# Design review: a minibinder for a Tissierella 4Fe-4S Mo/W bis-MGD-type protein

The binder covers a surface of strands and loops where arginines and lysines surround a phenylalanine and a histidine. This surface belongs to a 4Fe-4S Mo/W bis-MGD-type domain-containing protein from Tissierella, of which the sequence here may be one domain.

Target sequence: MQCQICPMKCELNIEENKEDNSYKVSGNRCPQGQKYALKEMTEPSRVVFSRVLLDSGPMSRLHVKTDDIVPSYLKDKFIEIIENTRVKAPVSKGAIIIEDIMNTGINVISTRKVNKI

Starting binder, 93 residues: SLLALMEEKVGEYGSPKVERKFRAKAREAAANPHYDEPDVLMEALNEVIDDIDDEGNEKLKAELREVARKYIAEHGDEFKERFGEGFFDDLFQ

The two are predicted to dock like this:
Amino acid sequence: MQCQICPMKCELNIEENKEDNSYKVSGNRCPQGQKYALKEMTEPSRVVFSRVLLDSGPMSRLHVKTDDIVPSYLKDKFIEIIENTRVKAPVSKGAIIIEDIMNTGINVISTRKVNKI
Amino acid sequence: SLLALMEEKVGEYGSPKVERKFRAKAREAAANPHYDEPDVLMEALNEVIDDIDDEGNEKLKAELREVARKYIAEHGDEFKERFGEGFFDDLFQ
């Protein structure tokens, strides 16, 4: 993840120690970067609800969701990818729009059906 | 809460099928510890939105749109921050 604390924009690496449920942060150039990364890891994981761009449908955007909870530090990047994804009608409810987003094993699926116009 | 307000409109203007599906999905979603109330609302709406359109229930859609608009205007931008600006407008068009 990229640190947002200062202009340096450090590339942060986060490792989970499953034995004690702790996180190891590296790549930070100051203590603030470590604190930023740990905060992002401790906020609630949630399903992401968003919209993709829709061609040839009755509306310009198609509502989608992730099919699993998303760690909070990935949320903004998932939304960025989703909002810049374009699909064509028709789309079935539950259709996979983005498979294995960011190599997480999480899919983005349509939450509704839309017919081609 | 917005969930309660929308449930009221679904009960008042929705078909029996839509009302049953909305309430059932909301109850199911509320049992998930990873879902807060906005997430529960979205699951319930996603469950029935196609049925509302298939039934041509424009009155229910209009009522839900107005409830969302009023709630967001009164209670600030939690939904805008979480789901994006115009999220409900796109859903209920």

The binder meets the target mainly through helices 3, 4 and 5 and their adjoining loops. All structures and outcomes here are computed predictions, not measurements.

Every mutation is in the binder. Each variant is compared with the parent sequence, meaning the best design so far, and its mutations are carried forward only where stated.

## 1. Positions 39 and 86

Given aspartate 39 to glutamate and glycine 86 to aspartate, the variant is expected to fall short of the parent sequence in binding. On helix 3, Glu39 keeps the salt bridge to target Arg46. Loop residue Asp86 adds bridges to target Arg51 and Arg61, but binder Glu85 loses its backbone hydrogen bond to that Arg51. Replacing a flexible glycine may strain the loop more than the new charge pairs repay.

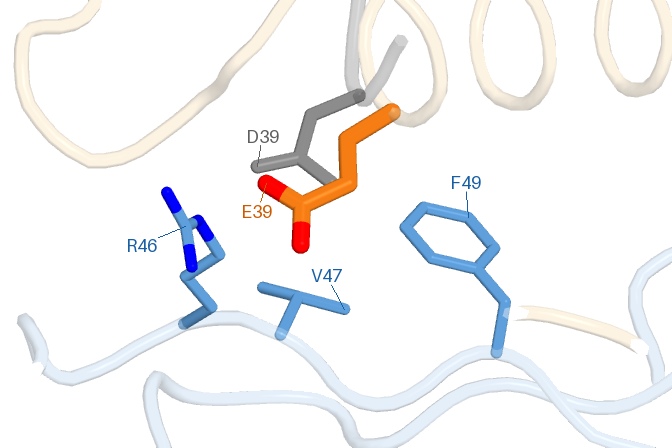
Aspartate 39 to glutamate beside target Arg46, Val47 and Phe49, with the old side chain gray, the new one orange and target residues blue. Only one of the repeated predictions is pictured each time, with dashes for its possible hydrogen bonds; the text counts only contacts that most of the models share.

## 2. Positions 82 and 91

Computed against the parent sequence, arginine 82 to tyrosine with leucine 91 to histidine is strongly negative for binding. On helix 4, Tyr82 removes a positive charge near target Arg46 but gives up most of the packing there. His91, on helix 5, retains leucine's contacts with target His63 and Arg112. Binder Phe83 and Phe87 both leave target Phe49, suggesting disturbed aromatic packing.

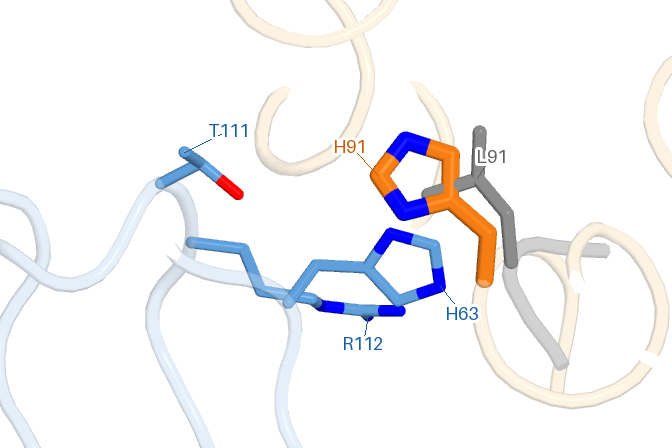
Leucine 91 to histidine near target His63, Thr111 and Arg112.

## 3. Positions 35 and 91

The binding prediction for tyrosine 35 to glutamine with leucine 91 to alanine is a large loss. In the parent sequence, loop residue Tyr35 rests against target Val47, and Leu91 against target His63. The variant cannot be placed reliably, so its contacts are unknown. Removing hydrophobic surface at both sites is a plausible cause.

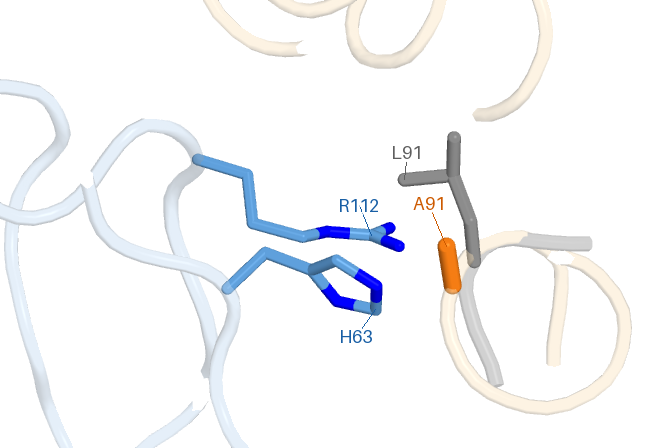
Leucine 91 to alanine, overlaid on the parent's pose beside target His63 and Arg112.

## 4. Positions 42 and 87

The modelled effect of methionine 42 to alanine with phenylalanine 87 to tyrosine is improved target engagement. Ala42, on helix 3, still touches target Phe49. Tyr87, on helix 5, keeps phenylalanine's packing against target Phe49, Ser50, Arg51 and His63, and its backbone hydrogen bond to His63.

These unchanged contacts do not explain the gain. A smaller residue and a slightly larger one may fit together better around target Phe49, but neither can be credited alone. This variant becomes the parent sequence.

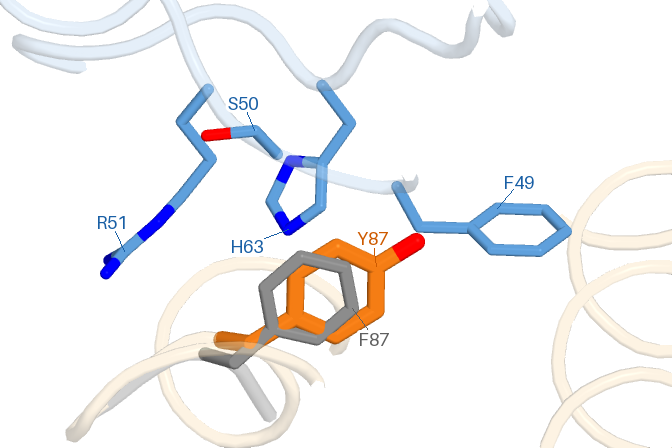
Phenylalanine 87 to tyrosine among target Phe49, Ser50, Arg51 and His63.

## 5. Positions 83 and 85

Introduced into the parent sequence, phenylalanine 83 to tyrosine and glutamate 85 to aspartate produce a predicted loss in binding. Tyr83, on helix 4, still meets target Phe49, and loop residue Asp85 preserves the backbone hydrogen bond to target Arg51. Both mutations are chemically conservative, and the contacts leave the loss unexplained.

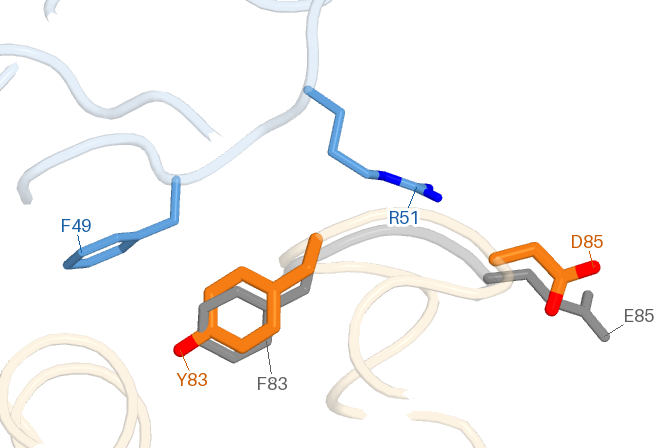
Phenylalanine 83 to tyrosine and glutamate 85 to aspartate beside target Phe49 and Arg51.

## 6. Positions 42 and 82

If the binder takes on alanine 42 to methionine and arginine 82 to tyrosine, its engagement is expected to be greatly impaired. The restored Met42 contacts target Phe49, as alanine does. Tyr82 only grazes target Arg46 and Phe49, where arginine lies against Arg46. That packing may be worth keeping despite the like charges, although the reversion at 42 could share the blame.

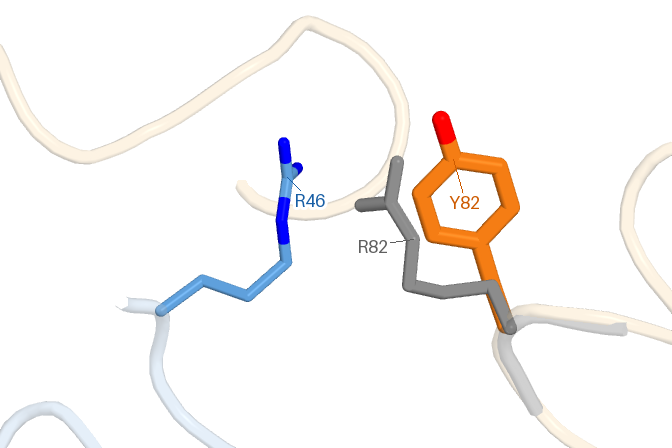
Arginine 82 to tyrosine beside target Arg46.

## 7. Positions 47 and 50

Given glutamate 47 to lysine and aspartate 50 to serine, both on helix 3, predicted binding falls far short of the parent sequence. Glu47 only brushes target Lys93, and Lys47 brings a like charge close to it. Ser50 gives up aspartate's salt bridge to target Arg112 and hydrogen bond to the backbone of target Lys113. Binder Asn46 and Leu91 also lose backbone hydrogen bonds. This basic patch probably needs an acidic partner.

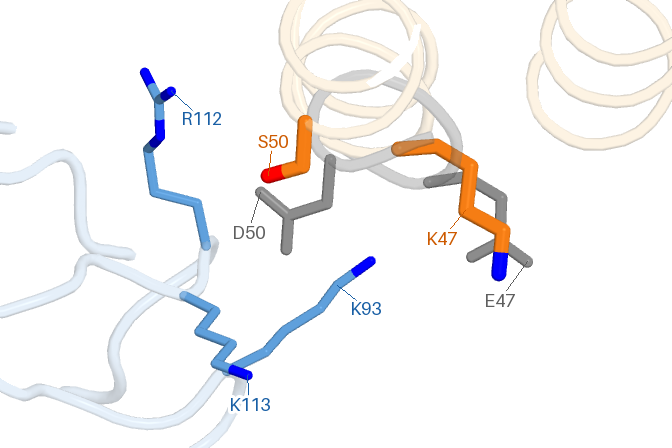
Aspartate 50 to serine and glutamate 47 to lysine near target Lys93, Arg112 and Lys113.

## 8. Positions 35 and 91

Computed against the parent sequence, tyrosine 35 to tryptophan with leucine 91 to threonine is strongly unfavorable for binding. Trp35 maintains contact with target Val47, but Thr91 scarcely reaches target His63 and Arg112. Binder Tyr87 also loses its packing with target Ser50 and Arg51. Short, beta-branched threonine may support helix 5 less well than leucine does.

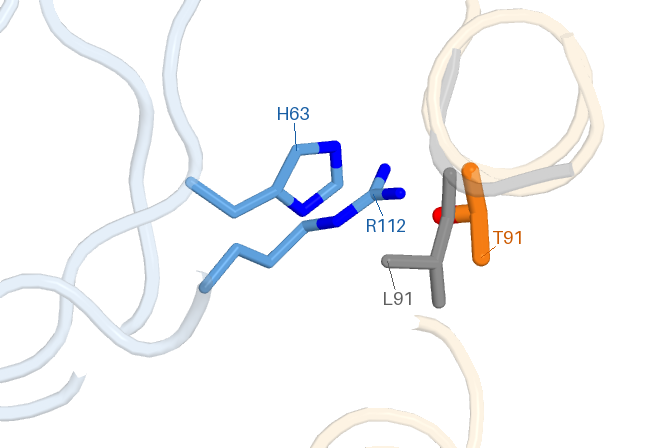
Leucine 91 to threonine beside target His63 and Arg112.

## 9. Positions 84 and 87

The prediction for glycine 84 to tyrosine with tyrosine 87 to phenylalanine is a large loss in binding. Loop residue Gly84 hardly contacts target Arg51, whereas Tyr84 covers target Phe49, Ser50 and Arg51 and hydrogen-bonds to His63. Binder Phe87 is left touching only target His63. Because Phe87 covers this whole patch in the starting binder, the new ring at 84 appears to displace it.

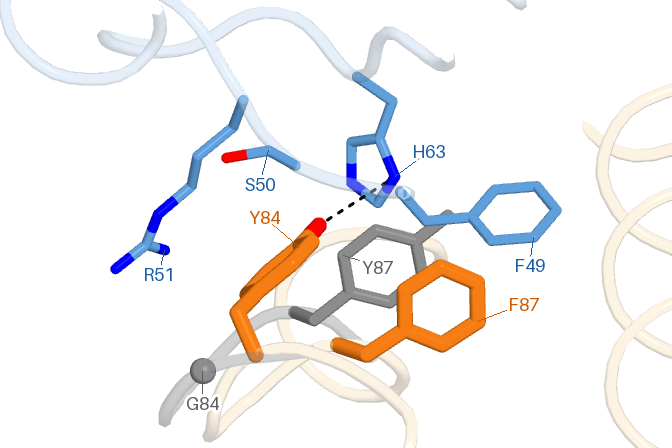
Tyrosine 87 to phenylalanine and glycine 84 to tyrosine at target Phe49, Ser50, Arg51 and His63.

## 10. Positions 34 and 84

The modelled effect of histidine 34 to leucine with glycine 84 to isoleucine is sharply reduced engagement. Loop residue Leu34 sits against target Ile69, as histidine does. Ile84 gains packing with target Ser50, Arg51 and Ile79, while binder Tyr87 loses its packing with target Arg51, and binder Asp50 with target Arg112. Bulk at 84 again seems to compete with residue 87.

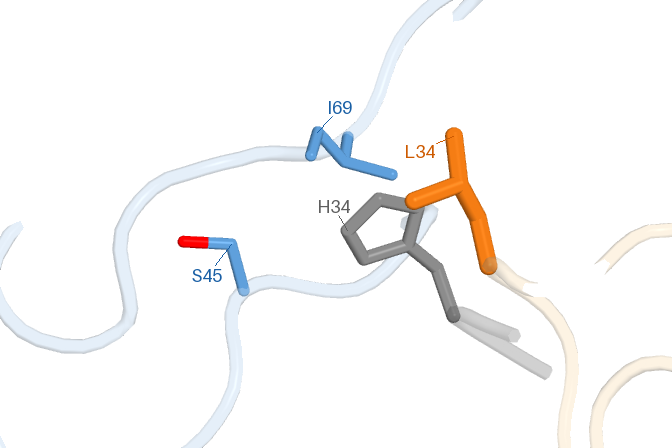
Histidine 34 to leucine near target Ser45 and Ile69.

## 11. Positions 43 and 87

Introduced into the parent sequence, glutamate 43 to glutamine and tyrosine 87 to valine produce a large predicted loss in binding. No dependable bound arrangement emerges. In the parent, Glu43 on helix 3 lies against target Phe49 and forms a salt bridge with target Lys65. Glutamine lacks that charge, and valine is probably too small to span the patch under binder Tyr87.

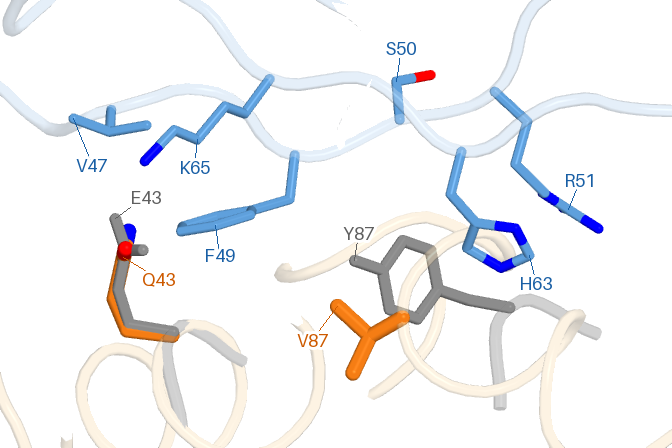
Tyrosine 87 to valine and glutamate 43 to glutamine, overlaid on the parent's pose near target Phe49, Arg51, His63 and Lys65.

## 12. Positions 82 and 85

If the binder takes on arginine 82 to tryptophan and glutamate 85 to alanine, its engagement is expected to weaken. Trp82 keeps the packing against target Arg46 without the repulsion, and Ala85 keeps the backbone hydrogen bond to target Arg51. Binder Glu81 gains one to target Lys75. The contacts offer no clear cause, though removing an acid near this basic surface may contribute.

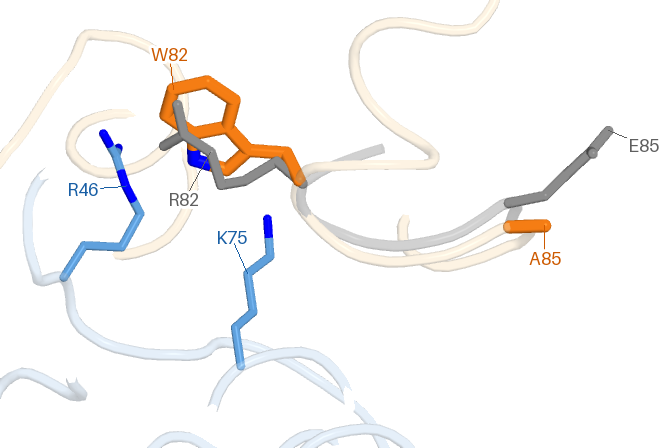
Arginine 82 to tryptophan and glutamate 85 to alanine, with target Arg46 and Lys75.

## 13. Positions 82 and 91

Computed against the parent sequence, arginine 82 to histidine with leucine 91 to methionine is negative for binding. His82 makes only glancing contact with target Arg46 and Lys75. Met91 reproduces leucine's contacts with target His63 and Arg112, but binder Gly86 loses its backbone hydrogen bond to target Arg51. Reduced packing at 82 or a shifted loop could account for the result.

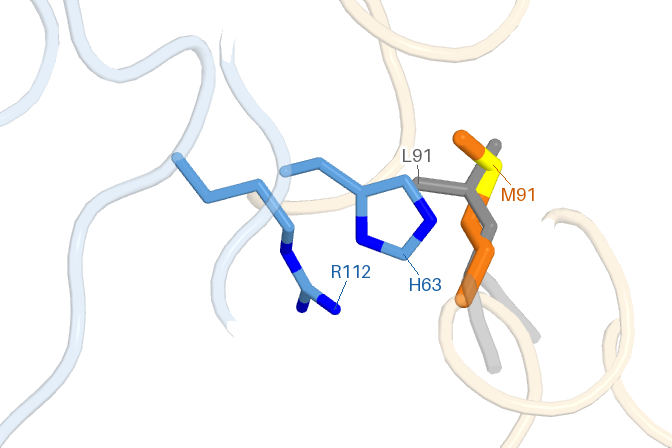
Leucine 91 to methionine beside target His63 and Arg112.

## 14. Positions 46 and 91

The binding prediction for asparagine 46 to histidine with leucine 91 to tryptophan is a large loss. His46, on helix 3, keeps asparagine's contacts with target Lys93 and Thr111, adding a hydrogen bond to Thr111 and packing with target Phe49. Trp91 retains leucine's partners, while binder Gly86 loses its backbone bond to target Arg51. The larger rings may crowd the interface despite the added contacts.

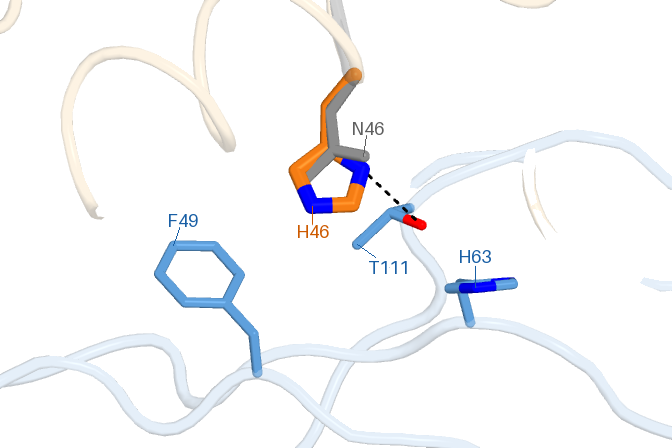
Asparagine 46 to histidine near target Phe49, His63 and Thr111.

## 15. Positions 46 and 83

The modelled effect of asparagine 46 to glutamine with phenylalanine 83 to tyrosine is greatly reduced engagement. Gln46 adds a hydrogen bond to target Thr111, and Tyr83 stays on target Phe49. However, binder Tyr87 loses its packing with target Phe49 and Ser50, as does binder Arg82 with target Arg46. The new polar contact seems a poor exchange for that fit.

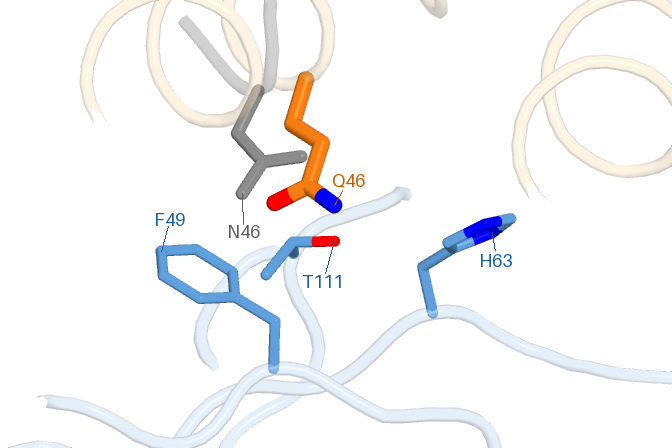
Asparagine 46 to glutamine near target Phe49, His63 and Thr111.

## 16. Positions 19 and 78

Introduced into the parent sequence, glutamate 19 to valine and glutamate 78 to leucine produce a predicted gain in binding. Neither position, on helices 2 and 4 respectively, contacts the target consistently before or after. Binder Leu91 even loses its backbone hydrogen bond to target Arg112, so the interface does not explain the gain. The hydrophobic replacements may help the binder's own helices pack. This variant becomes the parent sequence.

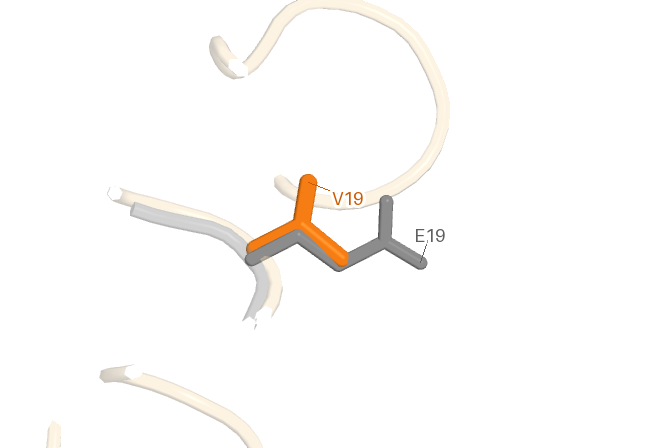
Glutamate 19 to valine, with no target residue close enough to draw.

## 17. Positions 5 and 63

If the binder takes on leucine 5 to alanine and glutamate 63 to alanine, its engagement is expected to be impaired. These positions, on helices 1 and 4, have no lasting target contact in either form. Binder Gly86 loses its backbone hydrogen bond to target Arg51, and binder Asp90 its packing there, suggesting an indirect effect through the fold.

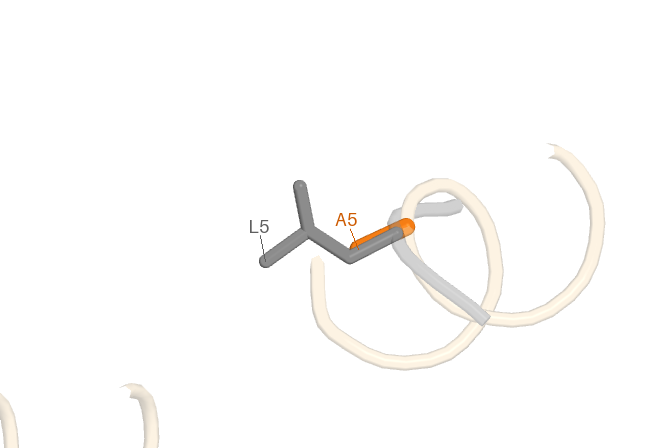
Leucine 5 to alanine, with no target residue near enough to show.

## 18. Positions 43 and 50

Given glutamate 43 to arginine and aspartate 50 to tyrosine, the variant is expected to bind far less well than the parent sequence. Its placement on the target is uncertain. The mutations remove the acids that pair with target Lys65 and Arg112 and add a positive charge, probably spoiling the match between helix 3 and this basic surface.

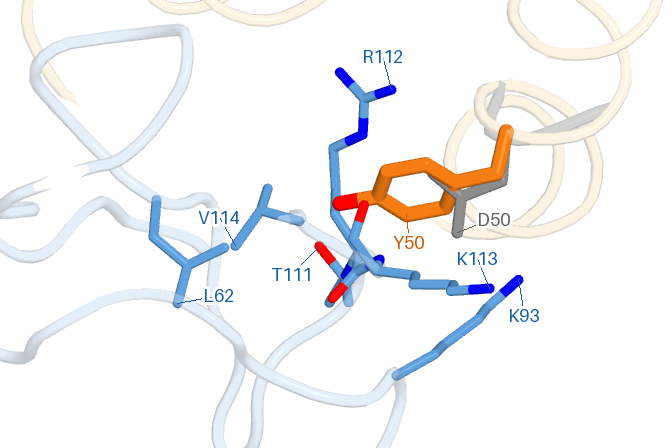
Aspartate 50 to tyrosine, overlaid on the parent's pose near target Lys93, Thr111, Arg112 and Lys113.

## The resulting design

The best design is variant 16, predicted to bind far better than the starting binder, with a confidently modelled interface. It carries glutamate 19 to valine, methionine 42 to alanine, glutamate 78 to leucine and phenylalanine 87 to tyrosine.

Final sequence: SLLALMEEKVGEYGSPKVVRKFRAKAREAAANPHYDEPDVLAEALNEVIDDIDDEGNEKLKAELREVARKYIAEHGDLFKERFGEGYFDDLFQ

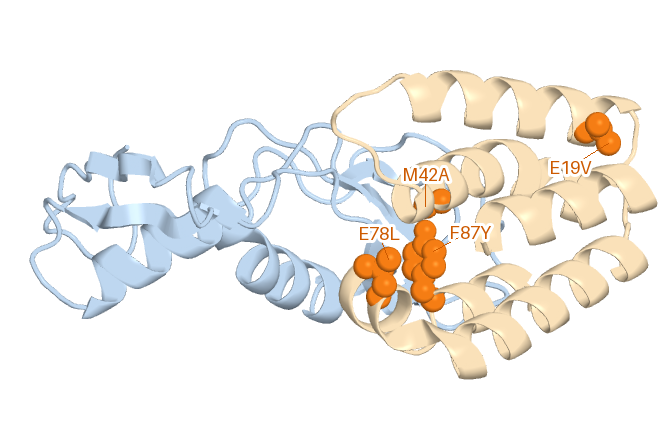
The whole final complex, with the target pale blue, the binder pale orange and side chains that differ from the start as orange spheres.

## What this target wants from a binder

The predictions favor an aromatic ring at binder position 87 spanning target Phe49, Ser50, Arg51 and His63, best of those tried as Tyr87 paired with a small Ala42. Around it, they favor binder Phe83 against target Phe49, binder Leu91 against target His63, and glycines at loop positions 84 and 86.

They also favor acids facing the target's basic residues: binder Asp36 and Asp39 at target Arg46, Glu43 at target Lys65, Asp50 and Asp53 at target Arg112, and Asp90 at target Arg51.

The changes to avoid are bulk at binder position 84, larger residues at 46, and loss of the acids at 43 and 50. Every variant replacing binder Arg82 or Leu91 also fares worse, though all mutations come in pairs, so individual preferences remain inferences. Added contacts do not help predicted binding when residue 87 loses its own, whereas the hydrophobic pair Val19 and Leu78 is favored without any steady target contact.